Engineer: The target is a bacterial host attachment protein: MQKKLGIWIDTKHAILVYLFGDDTQVKIFDSDIVTRERIDGEKKSASRFGKQFLNDEKHKEERHAHQVKEFLQLIVSEISDCDTIVVFGPSGMKIQLEKELKAQHELMNKPIAVETTDKMTENQTVAWVKQYFAGHS

The starting nanobody, numbered sequentially like the target, is: EVQLVESGGGVVQPGGSLRLSCVASRIDFSEIALAWYRQTPGNQRDWLATISSNDRKIYADSVKGRFTVSRDNAKNTVYLQMNSLRPEDTALYYCRDRQRKYWGQGTLVTVSS

The two are predicted to dock like this:
Amino acid sequence: MQKKLGIWIDTKHAILVYLFGDDTQVKIFDSDIVTRERIDGEKKSASRFGKQFLNDEKHKEERHAHQVKEFLQLIVSEISDCDTIVVFGPSGMKIQLEKELKAQHELMNKPIAVETTDKMTENQTVAWVKQYFAGHS
Amino acid sequence: EVQLVESGGGVVQPGGSLRLSCVASRIDFSEIALAWYRQTPGNQRDWLATISSNDRKIYADSVKGRFTVSRDNAKNTVYLQMNSLRPEDTALYYCRDRQRKYWGQGTLVTVSS
Repeated sequence: MQKKLGIWIDTKHAILVYLFGDDTQVKIFDSDIVTRERIDGEKKSASRFGKQFLNDEKHKEERHAHQVKEFLQLIVSEISDCDTIVVFGPSGMKIQLEKELKAQHELMNKPIAVETTDKMTENQTVAWVKQYFAGHS
Repeated sequence: EVQLVESGGGVVQPGGSLRLSCVASRIDFSEIALAWYRQTPGNQRDWLATISSNDRKIYADSVKGRFTVSRDNAKNTVYLQMNSLRPEDTALYYCRDRQRKYWGQGTLVTVSS
């Protein structure tokens, strides 16, 4: 029996939908990625230029990179035995996740598709995955 | 309702060790990932380590080699073994359910001579 996995992902969370026969299992992972965080004081100060500004931006970039890495590695580490994967969603995170999946020895030779979609609820995501694999059996 | 309770914090000298525990209740522990964070006053929580439901471990560069995360599914518990502690490790330490946004209340670690 083929095990199928659909992964919806954006910068805020990932929804993993496993299909095995008629059974469906869903796992959801929140990211720690800060995409709209505003630093108090930055809007109050127009003088954040020069070396202090560049150092602050470097630390923000490093934190963001760690948040992305942890999120993607967590998702990959939670993937169990499956035969085919589709990664979908509205953001570039799906491309980064595809790269991480293809780097895994256990997954490198398995079919991995990538599809662009709009933002979805959990119920919409489950329905999309079922429909996707019904059309690609 | 999910509850996460951290314990094992305390005062320790530089170079010392502590083991923190995070006990989870009302949750299917074998199917969740848990992570450790720390926070100092006025700062955001910093991620330290994550342990997946499959016992895979991911560490922040700042603690790799000094901290070890582990889990005991029979006790619904995740541990953080902290070795070679430094004054900059002084913080409130939190555990978190990585599949949902559940946090514990934290346990305080103070490293001072």

Analyst: All structures and binding effects here come from computation rather than measurement.

Engineer: What does p.Ser52Glu do in the binder's CDR2?

Analyst: Ser52 rests against target Ser77 and Glu78. The swap is predicted to diminish binding sharply, and no reliable pose emerges. Glutamate is probably too long here, and its charge may repel Glu78.

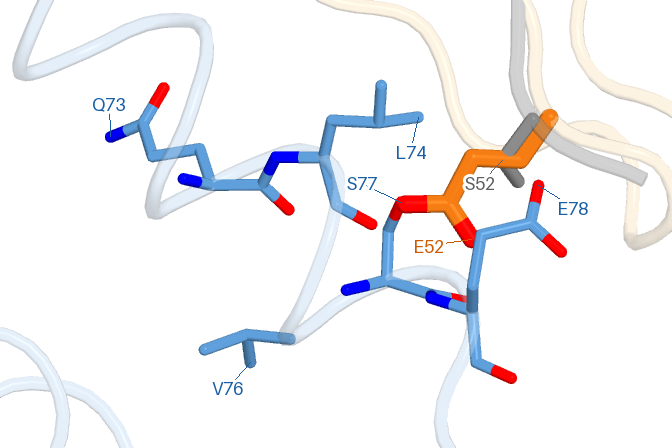
The p.Ser52Glu swap (old side chain gray, new orange) with target Ser77 and Glu78 (blue). Dashes in these pictures mark polar contacts in a single prediction; a bond that most other predictions lack is treated as absent in the text.

Engineer: And p.Ser53Leu + p.Arg96Met?

Analyst: Ser53 hydrogen-bonds to target Glu78 through backbone and side chain; Arg96, in CDR3, forms a salt bridge with target Asp32. The calculation strongly disfavors this variant and cannot place it reliably. Losing either polar side chain could be responsible.

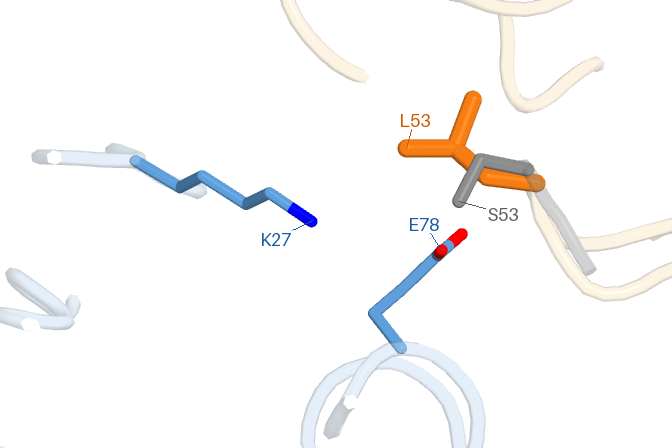
The p.Ser53Leu swap with target Lys27 and Glu78.

Engineer: What about p.Asn54Leu?

Analyst: Asn54, in CDR2, hydrogen-bonds to the backbone of target Ser77. The swap is predicted to boost binding and joins the baseline. Leucine lies against target Glu78 and Ser80. That packing apparently outweighs losing both the asparagine's bond and one between binder Thr50 and target Glu70.

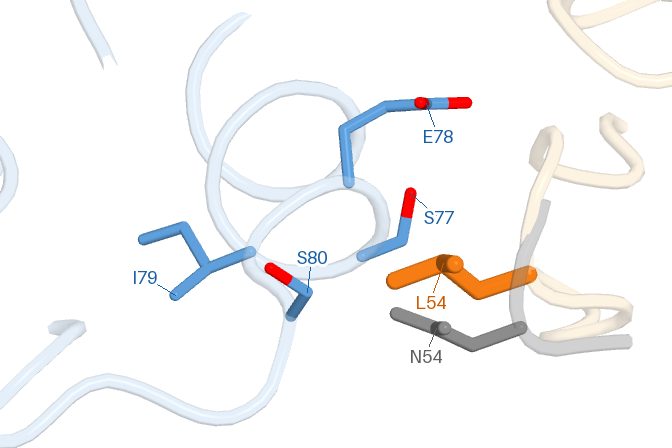
The p.Asn54Leu swap with target Ser77, Glu78, Ile79 and Ser80.

Engineer: How does p.Ser52Gly + p.Arg96Ser fare?

Analyst: In this baseline Ser52 also hydrogen-bonds to the backbone of target Ser77, while Arg96 pairs with target Asp32. The modelled interaction gets much weaker. Gly52 only grazes the target, Ser96 finds no lasting partner, and the binder shifts. Either shortened side chain may have removed an anchor.

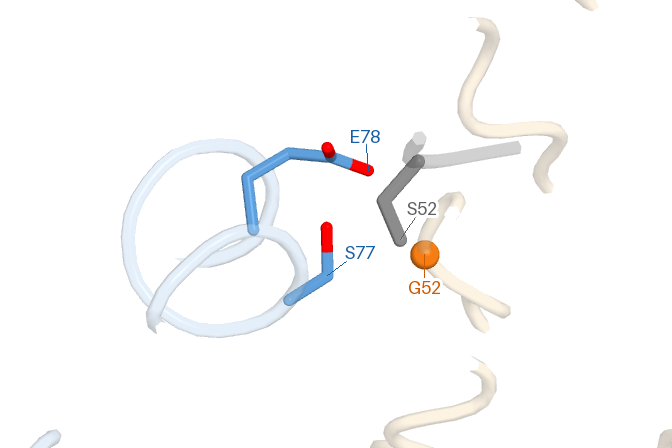
The p.Ser52Gly swap with target Ser77 and Glu78.

Engineer: And p.Lys57Ala?

Analyst: Lys57 sits in CDR2 without consistently touching the target. Predicted binding is essentially unchanged, so the baseline keeps lysine. Alanine makes no lasting contact either, which probably explains the tolerance.

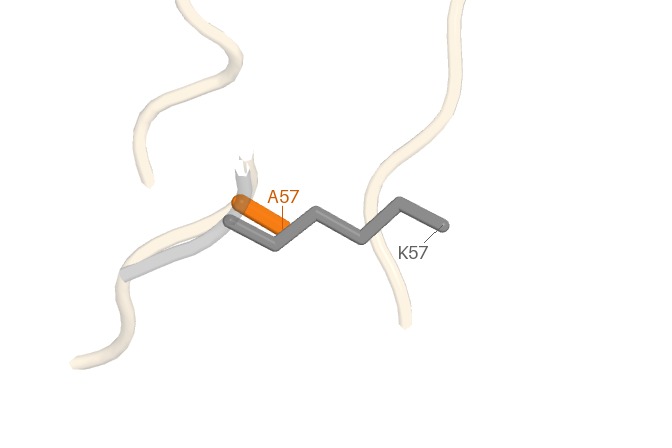
The p.Lys57Ala swap, with no target residue near enough to draw.

Engineer: What happens with p.Ser52Tyr + p.Arg56His?

Analyst: Both CDR2 residues contact target Ser77. Arg56 hydrogen-bonds to the target backbone at Ser77 and Ile79 and pairs with target Glu106. The variant is predicted to be severely damaging, leaving its placement uncertain. Tyrosine may crowd the helix, or histidine may lack arginine's reach.

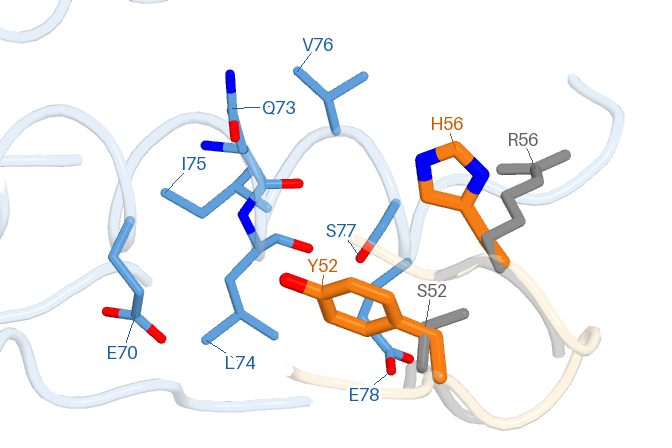
The p.Ser52Tyr + p.Arg56His swaps with target residues including Ser77 and Glu78.

Engineer: How about p.Ile58Asp + p.Arg96Ser?

Analyst: Ile58, in CDR2, leans on target Gln73 and Ser77; Arg96 pairs with target Asp32. The calculation heavily disfavors the pair and gives no dependable pose. Burying a charge against the helix could be costly, as could losing the salt bridge.

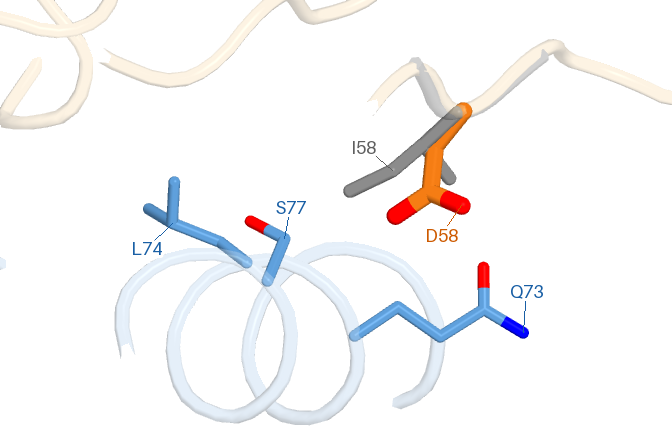
The p.Ile58Asp swap with target Gln73, Leu74 and Ser77.

Engineer: And p.Ser53Thr + p.Ile58Leu?

Analyst: Ser53 hydrogen-bonds to target Glu78, and Ile58 meets target Gln73 and Ser77. The modelled interaction gets stronger, and both swaps enter the baseline. Thr53 keeps serine's bonds, packs against Glu78 and adds a hydrogen bond to target Lys27; Leu58 additionally reaches target Leu74. Both plausibly refine the fit while preserving the chemistry, but their contributions cannot be separated.

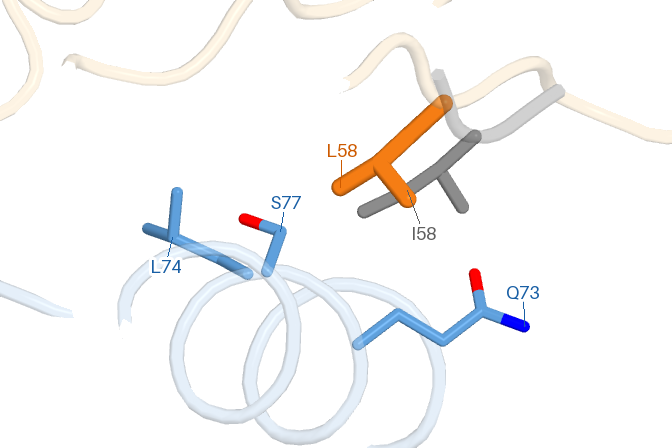
The p.Ile58Leu swap with target Gln73, Leu74 and Ser77.

Engineer: What does p.Gln99Asn do?

Analyst: Gln99, in CDR3, lies against target Phe29. The swap is predicted to be tolerated without clear gain, so the baseline stays. Asparagine keeps that contact and hydrogen-bonds to the backbone of target Ile28. A lost salt bridge between binder Asp61 and target Lys69 may offset this.

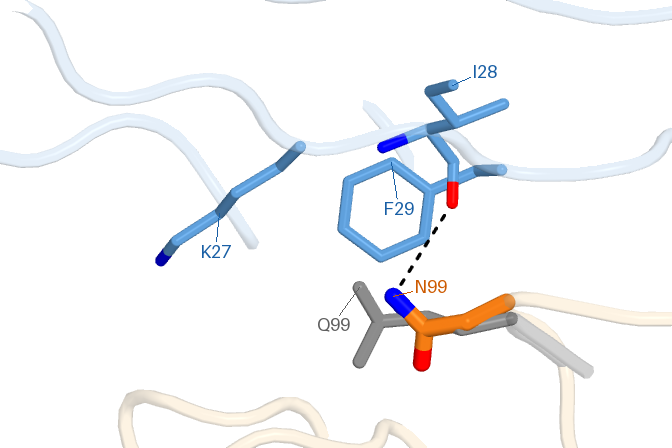
The p.Gln99Asn swap with target Lys27, Ile28 and Phe29.

Engineer: What about p.Arg56Asn + p.Arg96Asp?

Analyst: Arg56 holds the target backbone at Ser77 and Ile79, and Arg96 pairs with target Asp32. This variant is predicted to diminish binding. Asn56 keeps Ser77 but misses Ile79, while Asp96 puts negative charge beside Asp32. Either could hurt, even though binder Lys101 now forms a salt bridge with that target aspartate.

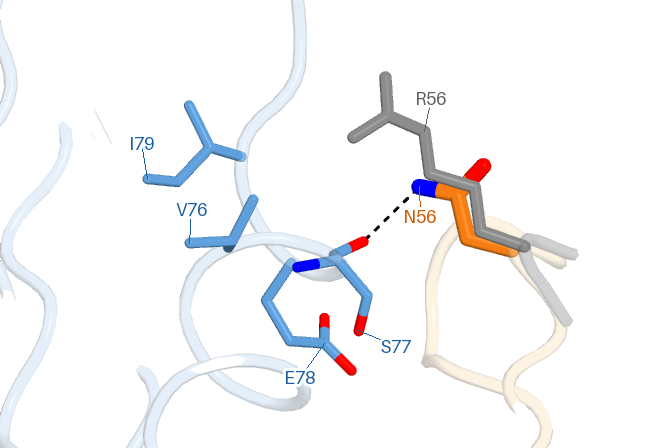
The p.Arg56Asn swap with target Val76, Ser77, Glu78 and Ile79.

Engineer: And p.Arg56Leu?

Analyst: Besides its hydrogen bonds to the target backbone, Arg56 presses against target Ser77. The modelled interaction gets far weaker, with no trustworthy pose. Leucine's side chain cannot donate hydrogen bonds, suggesting that packing alone is insufficient here.

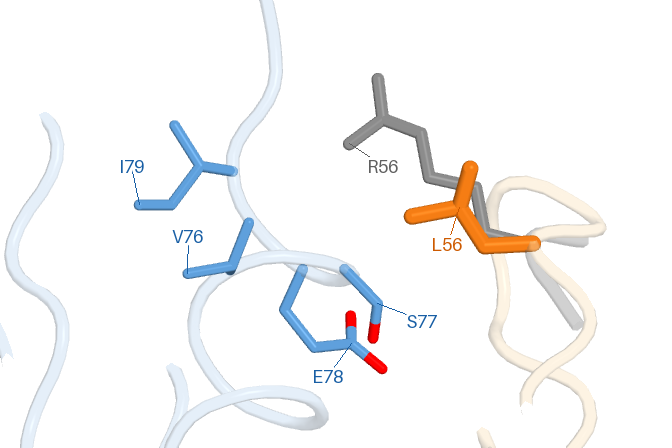
The p.Arg56Leu swap with target Val76, Ser77, Glu78 and Ile79.

Engineer: How does p.Ser52Asp fare?

Analyst: Ser52 nestles against target Ser77 and Glu78, hydrogen-bonding to the former's backbone. The swap is predicted to be very damaging, and the binder has no settled position. As with glutamate, extra bulk and negative charge probably suit this spot poorly.

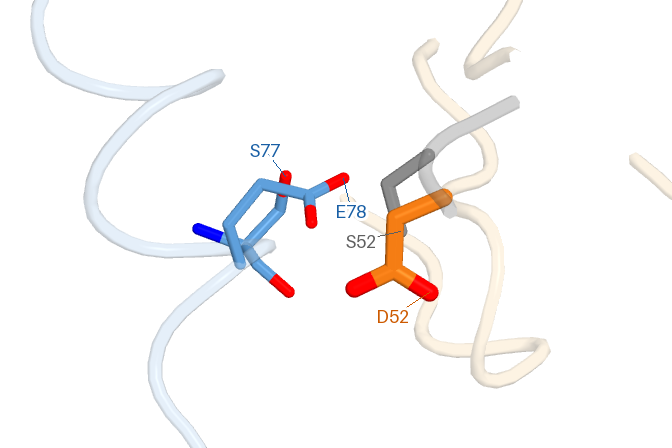
The p.Ser52Asp swap with target Ser77 and Glu78.

Engineer: What happens with p.Leu54Ile + p.Arg98Asn?

Analyst: Leu54 covers target Glu78, Ile79 and Ser80. Arg98, in CDR3, forms salt bridges with target Asp32 and Glu70, bonds to the backbone of target Asp30 and touches target Leu74. The calculation strongly disfavors the variant, leaving its pose unresolved. Losing arginine's network is a plausible cause, though isoleucine may contribute.

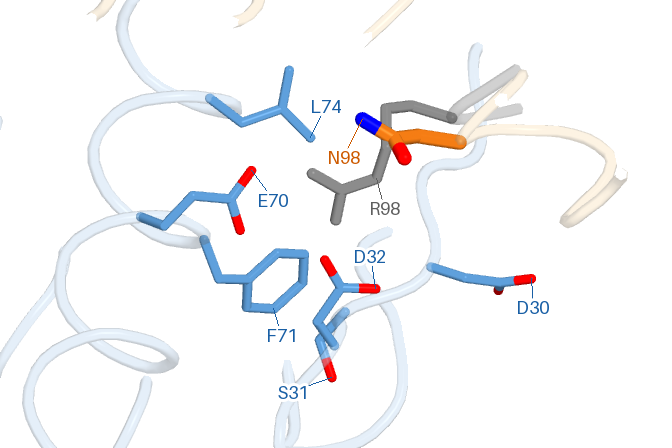
The p.Arg98Asn swap with target Asp30, Asp32, Glu70 and Leu74.

Engineer: And p.Leu54Val?

Analyst: Leu54 spans target Glu78 through Ser80. The swap is predicted to diminish binding. Valine merely brushes target Ser77, Glu78 and Ser80, so it seems too short to reproduce leucine's packing.

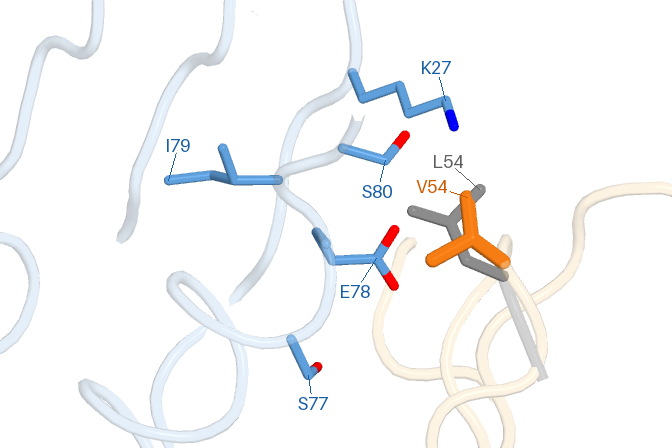
The p.Leu54Val swap with target Ser77, Glu78, Ile79 and Ser80.

Engineer: What about p.Gln99Asn + p.Lys101Gly?

Analyst: In CDR3, Gln99 touches target Phe29 and Lys101 touches target Asp30. The pair is predicted to be advantageous and becomes the baseline. Asn99 again bonds to the backbone of target Ile28, while Gly101 hardly reaches Asp30. Since p.Gln99Asn alone is neutral, glycine appears to matter, by itself or together with asparagine. The contacts do not explain why.

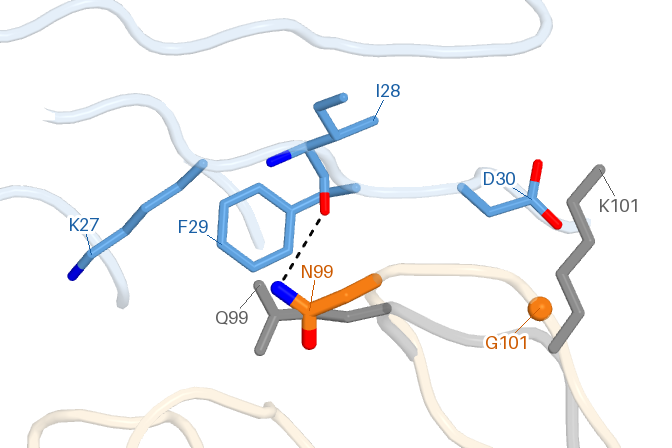
The p.Gln99Asn + p.Lys101Gly swaps with target Ile28, Phe29 and Asp30.

Engineer: And p.Thr53Asp + p.Gly101Asp?

Analyst: Thr53 hydrogen-bonds to target Lys27 and Glu78; Gly101 skims target Asp30. The modelled interaction gets much weaker. Asp53 gains a salt bridge with Lys27 but sits near Glu78, Asp101 sits near Asp30, and binder Arg98 loses its backbone-to-backbone bond with Asp30. Charge repulsion at either site probably outweighs the new bridge.

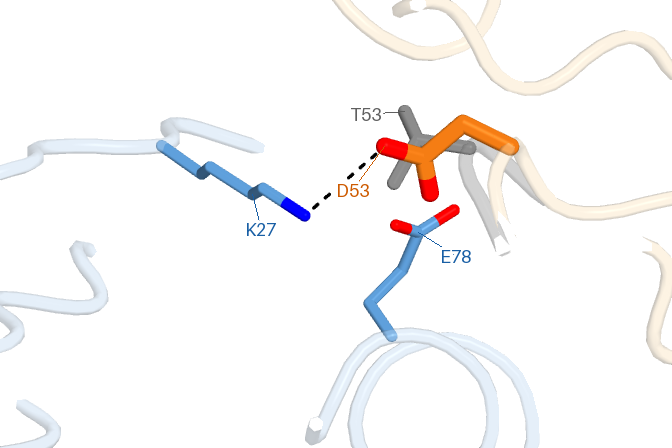
The p.Thr53Asp swap with target Lys27 and Glu78.

Engineer: Which design comes out best overall?

Analyst: The one carrying p.Ser53Thr + p.Asn54Leu + p.Ile58Leu + p.Gln99Asn + p.Lys101Gly. The calculation favors it far above the start and models its interface confidently. Its sequence is: EVQLVESGGGVVQPGGSLRLSCVASRIDFSEIALAWYRQTPGNQRDWLATISTLDRKLYADSVKGRFTVSRDNAKNTVYLQMNSLRPEDTALYYCRDRNRGYWGQGTLVTVSS

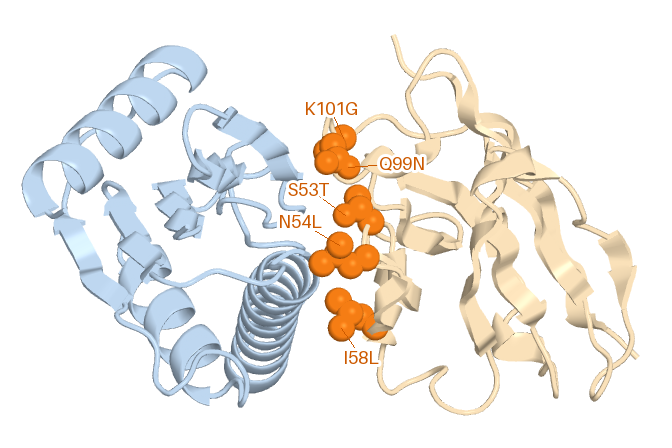
The final complex, with the target pale blue, the binder pale orange and side chains differing from the start as orange spheres.

Engineer: So what does this target want from a binder?

Analyst: The predictions favor a CDR2 fitted closely around target Ser77 and Glu78. That means a small serine at binder position 52, a hydroxyl-bearing threonine at 53, leucine's reach at 54, arginine at 56 to hydrogen-bond to the target backbone, and a nonpolar side chain such as leucine at 58 against target Gln73.

In CDR3, they favor keeping Arg98 to engage target Glu70 and the backbone of target Asp30, and combining Gly101 with Asn99 alongside target Ile28 and Phe29. The binder's framework contributes Tyr37 against target Asp32 and Trp47 against target Glu70. Binder Arg96 is less certain: every variant replacing it is disfavored, but each includes another swap, and its salt bridge is absent from the final interface.

The predictions argue against acidic side chains near target Glu78, Asp30 or Asp32, most clearly at binder position 52. They also discourage shortening the binder's Leu54 to valine or trading its Arg56 for a purely nonpolar side chain.